# Side-chain edits in a minibinder against a DUF1064 domain-containing protein

The starting design is a 73-residue minibinder that rests its strands and a helix against the target, a DUF1064 domain-containing protein.

Target sequence: MKKQIQALGRLKTGQMNKTESAYCQHLELRKRAGEIAWYRFEGIKLRLADNTFYTPDFAVMLATGEMELHEVKGFWTDDARVKTKVAADQYPFRIIGVTVKPKKAGGGWNIEEF

Starting binder: GTTLYKIEMSITPIDPKDASKNVEVSNTFILVFKDKSPEEIEKELKELRETIKKAQKVLKKSGYELKVTIEKQ

Computed backbone of the complex, before any changes:
């Protein structure tokens, strides 16, 4: 059994892709604004069925105490959507899908709630 | 300087025999405060503990118990 001394335990901040890093900056701004109390990259791993797991990109605890899971995607596959919908149905966490909005469409983030 | 806190968090069904409640989460991670005064650290921990209490209330309404321990390393 491995001792976890690293900050945030099982988080792999150095392994975020570019889009996840940009979204992480967005989450940090919301934390500074007082909307988010806590967030962690890959902070919660969900069991969906025997030997079937889903780790959303970010676990987010709002200042209200509500917990959300944010999944950052370049694009959504049907399999990923099914897994996300199953998780949203089983767990008390609001699950947020996030994609990058092209600059010609105004930039920012497309948000889909599951 | 650097100050470390270990956080252990679990979310479990209040009624372990309720088949409709299948959430079980257990994570351990470290909070790192770098170059923060003791006062800044205390303020952030107080705010986190207050938010955890709100989260416990929210999850209890859904049939889950949130347990969190925060320990200075």
């Amino acid at each position: 059994m491995k001792k976890q001394i690293q900050a945030l335990g099982r988080l792999k901040t150095g392994q975020m892709n570019k889009t996840e890093s940009a979204y992480c900056q967005h989450l940090e701004l919301r934390k500074r604004a007082g909307e988010i109390a806590w967030y962690r990259f890959e902070g919660i791993k969900l069991r969906l069925a025997d030997n079937t797991f889903y780790t959303p990109d970010f676990a987010v605890m709002l200042a209200t105490g509500e917990m959300e899971l944010h999944e950052v995607k370049g694009f959504w596959t049907d399999d990923a959507r099914v897994k996300t919908k199953v998780a949203a149905d089983q767990y008390p966490f609001r699950i947020i899908g996030v994609t990058v909005k092209p600059k010609k469409a105004g930039g920012g983030w497309n948000i889909e709630e599951f | 300087g650097t100050t470390l806190y270990k956080i252990e968090m679990s979310i479990t069904p209040i009624d372990p025999k309720d088949a409709s409640k299948n959430v079980e989460v257990s994570n351990t991670f470290i909070l790192v405060f770098k170059d923060k005064s003791p006062e800044e650290i205390e303020k952030e921990l107080k705010e986190l503990r207050e938010t955890i209490k709100k989260a416990q209330k929210v999850l209890k309404k859904s049939g889950y118990e949130l347990k969190v321990t925060i320990e200075k390393q």

All structures and effects here come from a structural model, so they are plausible predictions that no experiment has checked. Residues belong to the binder unless marked as the target's.

Along the first two strands, M9 lies against target W38, I11 against target F93, V23 against target Y91 and V25 against target I44. N22 hydrogen-bonds to target Q90 and N27 to the backbone of target G43, while F29 covers target W38 and R40. On the helix, T51, K54 and A55 face the patch around target M61, T64 and G65. L59 and Y64 both meet target P92.

Each design is made from, and compared with, the best so far, called the parent.

## S26W and I30Y

This pair is predicted to be harmless but brings no gain. Loop position 26 has no stable partner as serine or tryptophan, and strand position 30 trades a light touch on target Q4, I5 and Q6 for one on target R40. Neither ring finds much to cover, and the parent stays.

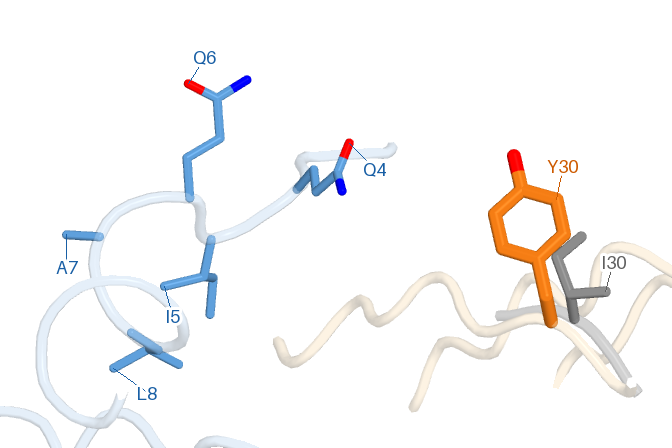
I30Y beside target Q4 to L8, with the old side chain gray, the new one orange and target residues blue. Dashes in these pictures mark polar contacts in a single prediction; the discussion ignores those that don't recur across predictions.

## I11P, I30Q and A55L

Together these edits are predicted to be harmful, and the binder cannot be placed reliably. In the parent, I11 meets target F93, I30 is peripheral and A55 sits against target M61 and G65. Proline may disrupt the strand by removing a backbone NH, or leucine may crowd the helix contact.

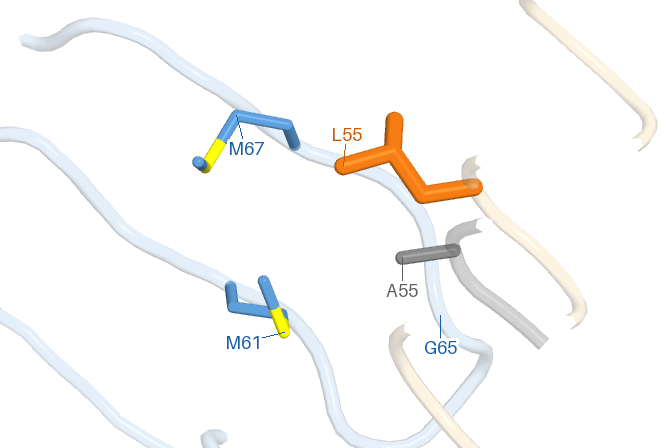
A55L with target M61, G65 and M67.

## T28W, I30L and L59M

The prediction is harmful here too, with no dependable pose. T28 and I30 offer the target little in the parent, whereas L59 rests on target P92. A more flexible methionine could loosen that contact, though the bulky loop tryptophan could also be responsible.

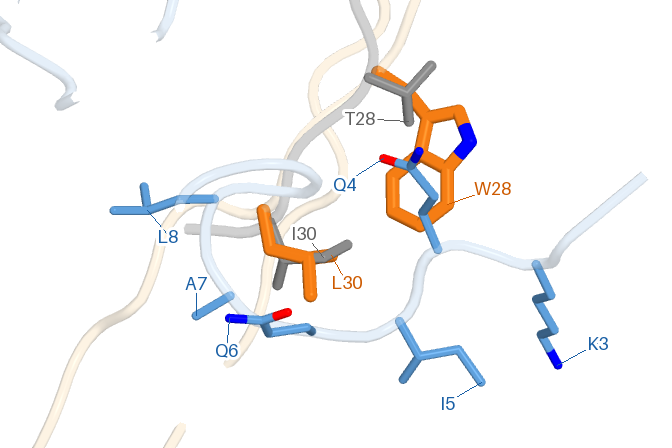
I30L and T28W laid onto the parent's pose, near target K3 to L8.

## N22S, L31Y and L59H

This set is predicted to be harmful and leaves the placement uncertain. Serine may be too short for N22's hydrogen bond to target Q90, and histidine puts a polar ring where leucine meets the nonpolar target P92. L31 only grazes target R40, so its role is unclear.

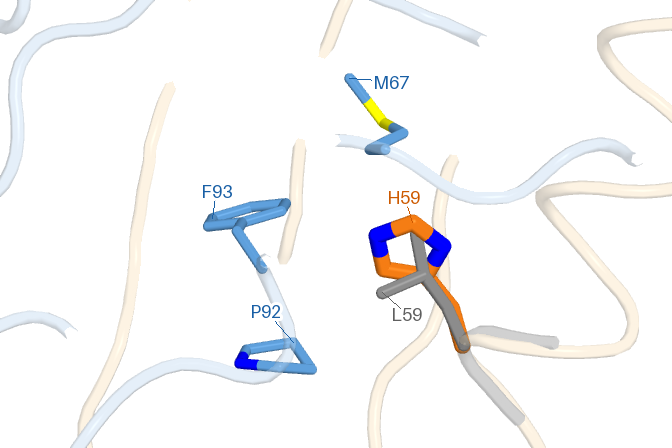
L59H on the parent's pose, with target M67, P92 and F93.

## T28Q, K54Y and Y64W

These edits are predicted to be very harmful. In the parent, T28 has no steady partner, K54 lies along target T64 and Y64 touches target P92. A rigid ring may fit poorly where the flexible lysine lies, but with no reliable pose the blame cannot be assigned.

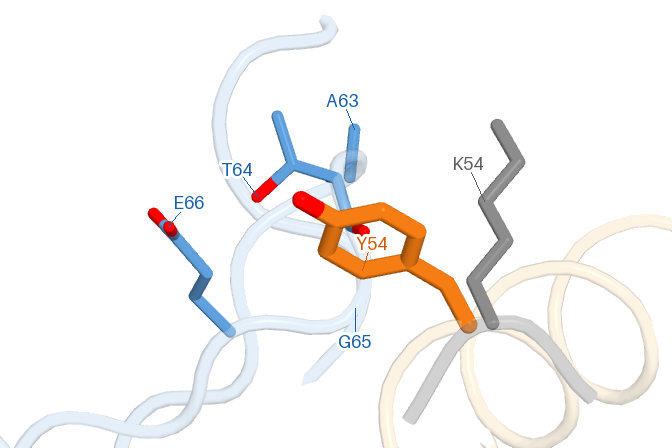
K54Y on the parent's pose, beside target A63 to E66.

## I7F, V23I and Y64W

This combination is predicted to be very helpful. On the first strand, F7 reaches target W38, where isoleucine had no lasting contact. I23 stays on target Y91, W64 spans target Y91 and P92, and the unedited V25 gains target Y91 and F93.

Larger hydrophobic side chains plausibly cover this aromatic surface better, though no single edit can take the credit. Y64W also appears in the previous design, so its company evidently matters. All three edits go into the new parent.

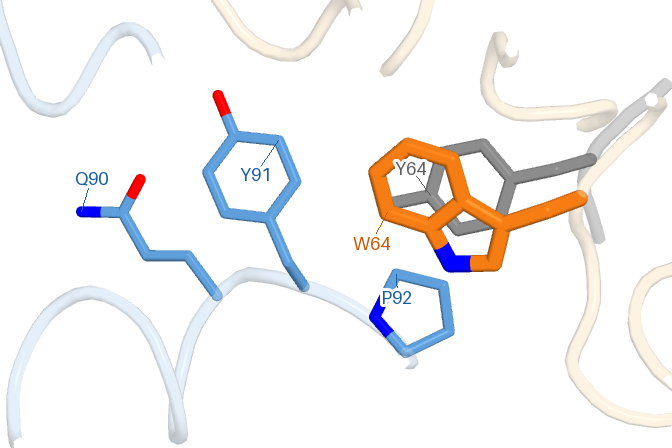
Y64W with target Q90, Y91 and P92.

## T51R

On its own, T51R is predicted to be very harmful. Threonine nestles among target A37, M61 and A63, while the arginine design has no trustworthy pose. A long, charged side chain probably cannot fit this close, largely nonpolar helix contact.

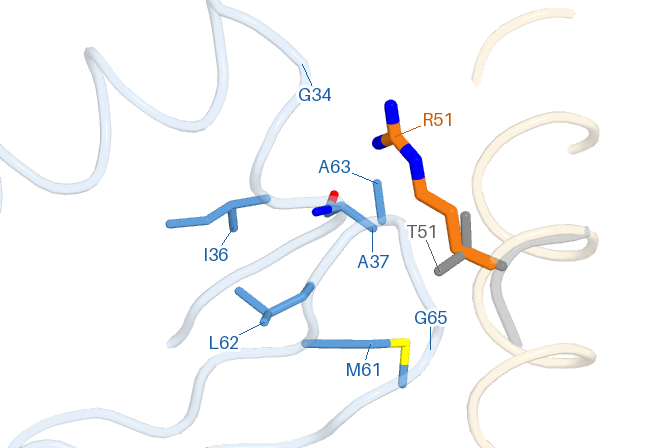
T51R on the parent's pose, among target A37, M61 and A63.

## I11F

The predicted effect is neutral. I11 touches target M67 and F93 in the parent; phenylalanine keeps target F93 and swaps target M67 for target I44, while V25 loses target F93. The ring seems to redistribute packing without improving it, so I11 stays.

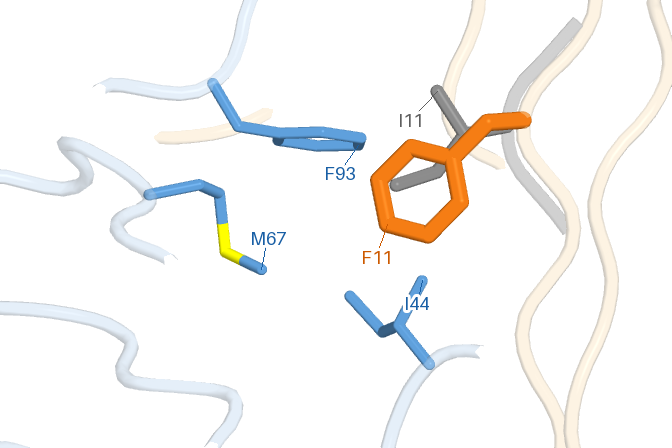
I11F with target I44, M67 and F93.

## F7L and A55L

This pair is predicted to be very harmful, and no convincing complex forms. F7L removes the ring lying on target W38, and A55L adds bulk against target M61 and G65. Both designs carrying A55L have fared poorly, which suggests crowding without isolating it.

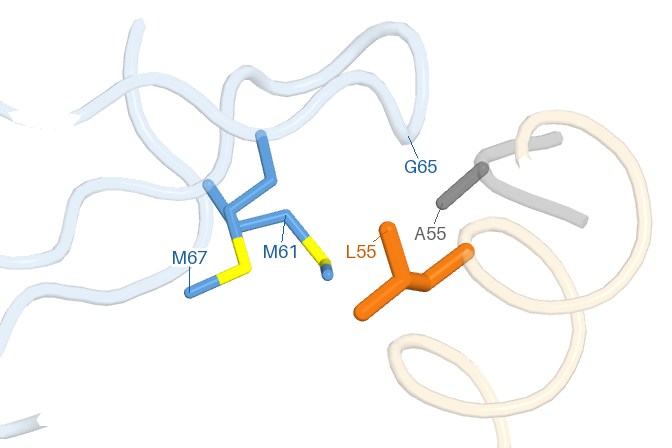
A55L beside target M61, G65 and M67.

## S26D and T28N

These loop edits are predicted to be helpful. Neither old residue had a stable partner. D26 now forms a salt bridge and a backbone hydrogen bond with target R40, and pairs its backbone with target G43. N28 only brushes target G9 and R40.

The pose also shifts: S20 and N22 gain backbone hydrogen bonds to target R47 and K21 meets target Y91, while M9 and V25 leave target I44 and V25 leaves target Y91. An acid facing arginine is an attractive explanation, but the edits are not tested separately. Both are carried forward.

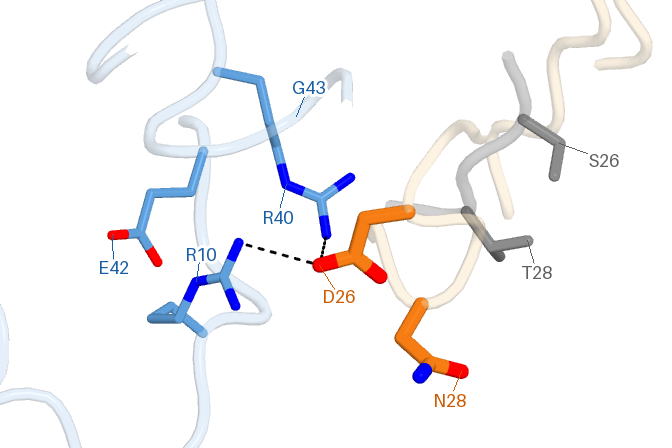
S26D and T28N near target R40, E42 and G43, with the old binder laid onto the new pose.

## E44D and V58Y

The two helix edits are predicted to be harmless, without benefit. D44 loses E44's faint contact with target M1 and I5. Y58 lies on target G65 and E66, where valine only skimmed the glycine. The added contact yields no net gain, and the parent stays.

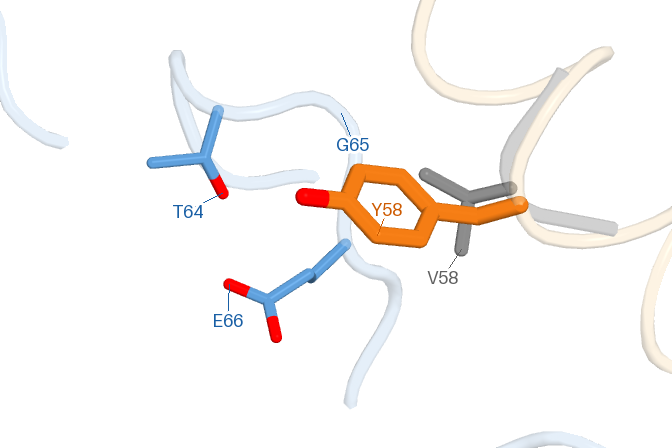
V58Y with target T64, G65 and E66.

## M9E, D26P and F29M

A very harmful result is predicted, with no reliable pose. Each edit disturbs a working contact. Glutamate brings charge to M9's hydrophobic site on target W38 and M67, proline removes D26's charge and backbone NH near target R40 and G43, and methionine replaces the ring on target W38 and R40. Any could contribute.

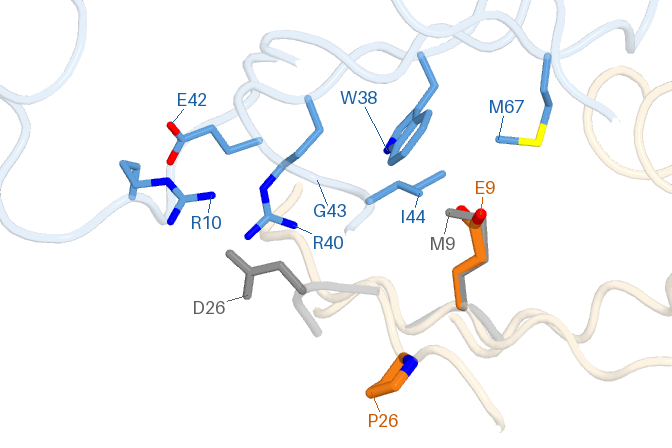
D26P and M9E on the parent's pose, with target W38, R40, G43 and M67.

## N28D, F29E and K36A

This set is predicted to be neutral. E29 replaces the ring's packing on target W38 with a hydrogen bond, touches target G9 and forms a salt bridge with target R40. D28 remains marginal, and A36 loses a slight touch on target M1. V32 and K34 gain backbone pairing with target Q6 and Q4. Polar contacts seem to compensate for the ring, but the edits are not kept.

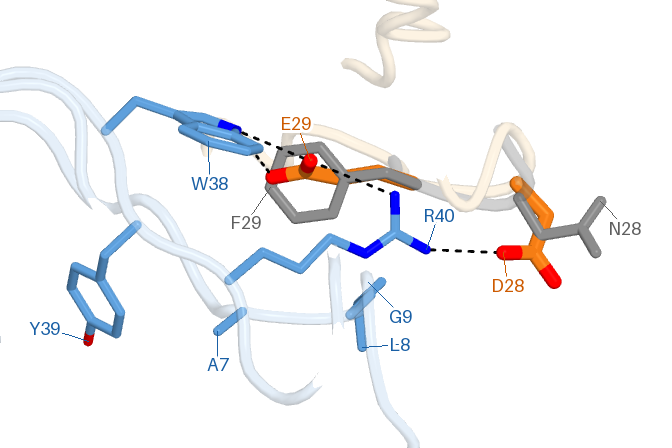
F29E and N28D with target G9, W38 and R40.

## N28H and V58M

These edits are predicted to be harmless, leaving the parent in place. Histidine grazes target G9 and R40 as asparagine does, and methionine extends onto target G65 and E66. The contacts do not explain why that extra reach brings no advantage.

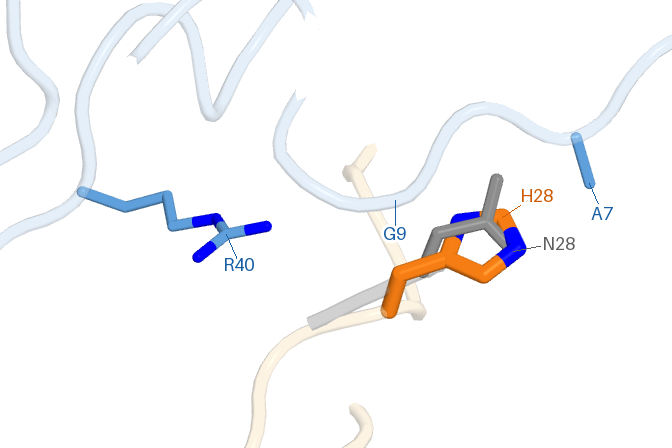
N28H near target A7, G9 and R40.

## A55Y

This single edit is predicted to be very harmful, leaving the binder without a settled position. Alanine's methyl group fits against target M61 and G65. A tyrosine ring probably has no room there and holds the helix away.

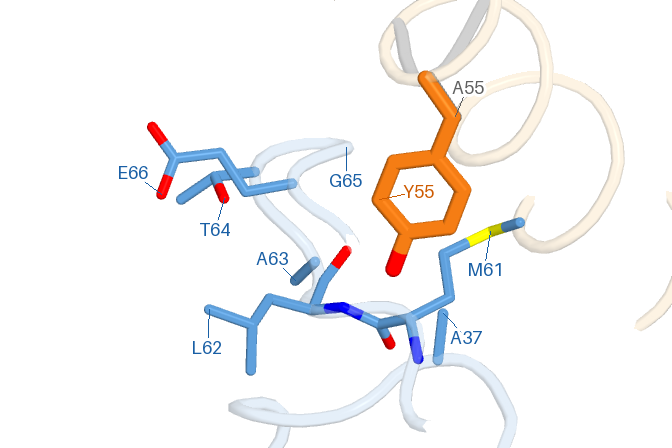
A55Y on the parent's pose, with target A37 and M61 to E66.

## A55H

Histidine is likewise predicted to be very harmful, again with no dependable pose. It is smaller than tyrosine but far larger than the alanine facing target M61 and G65. Leucine, tyrosine and histidine differ chemically, so size is the simplest shared explanation.

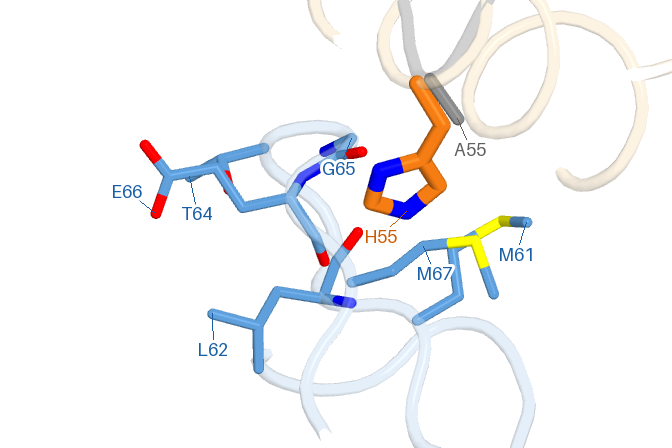
A55H on the parent's pose, beside target M61, G65 and M67.

## F7A, K21R and L59I

The combination is predicted to be harmful. A7 loses the contact with target W38, and D26 stops packing against target G43. R21 keeps target Y91 and adds a hydrogen bond to the backbone of target Q90, while I59 stays on target P92. Losing the F7 ring is the likeliest cost, apparently outweighing the new bond.

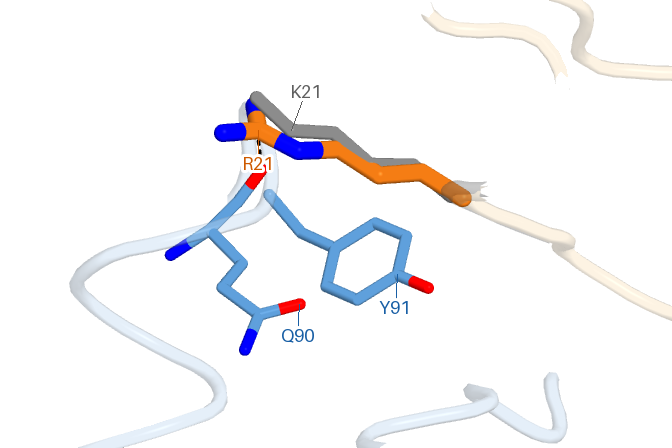
K21R with target Q90 and Y91.

## V58I

This edit is predicted to be helpful and is kept. Valine hardly reaches target G65, whereas isoleucine, one carbon larger, settles on target G65 and E66. Tyrosine and methionine reach the same residues without a gain, so the compact branched shape may matter, although each of those came with a second edit.

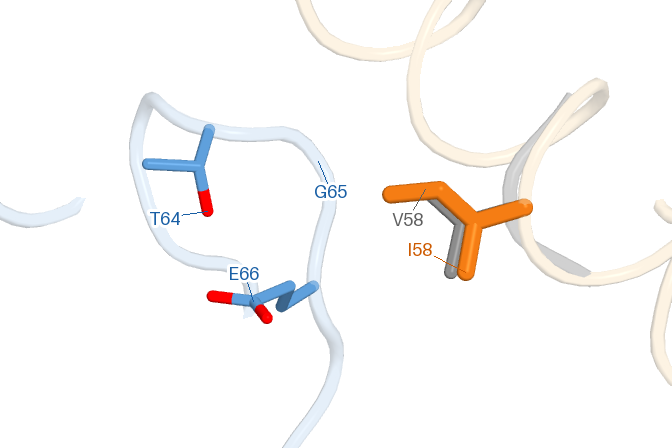
V58I with target T64, G65 and E66.

## I7F, V23I, S26D, T28N, V58I and Y64W together

The best design overall carries these six edits. It ranks far above the start, and its interface is predicted with confidence.

Final binder: GTTLYKFEMSITPIDPKDASKNIEVDNNFILVFKDKSPEEIEKELKELRETIKKAQKILKKSGWELKVTIEKQ

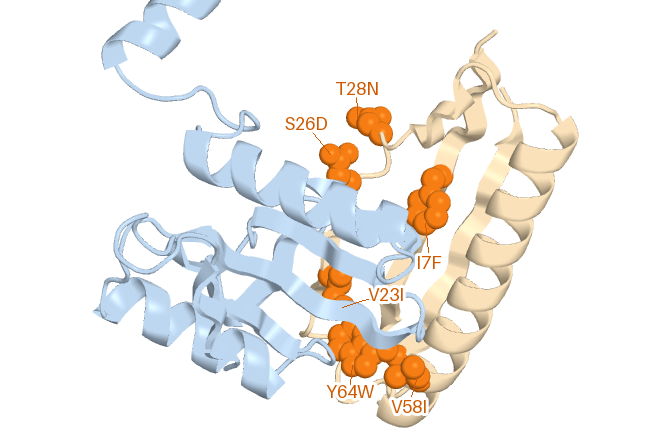
The whole final complex, with the target pale blue, the binder pale orange and side chains that differ from the start as orange spheres.

## What this target wants

The predictions favor hydrophobic cover for the target's aromatic surface: F7 and M9 on target W38, I11 and I23 around target F93, and W64 on target Y91 and P92, with L59 alongside.

They also favor backbone pairing from N22, E24 and D26 to target R47, K45 and G43. Aspartate suits position 26, although its salt bridge to target R40 is not among the final contacts. Position 29 accepts phenylalanine or, in one combination, glutamate.

On the helix, the preferred pattern is small T51 and A55 against target M61, with isoleucine at 58 reaching target G65 and E66. The clearest things to avoid are arginine at 51 and bulk at 55. Less directly, the predictions argue against shrinking F7, putting charge at 9, or placing proline at 11 or 26.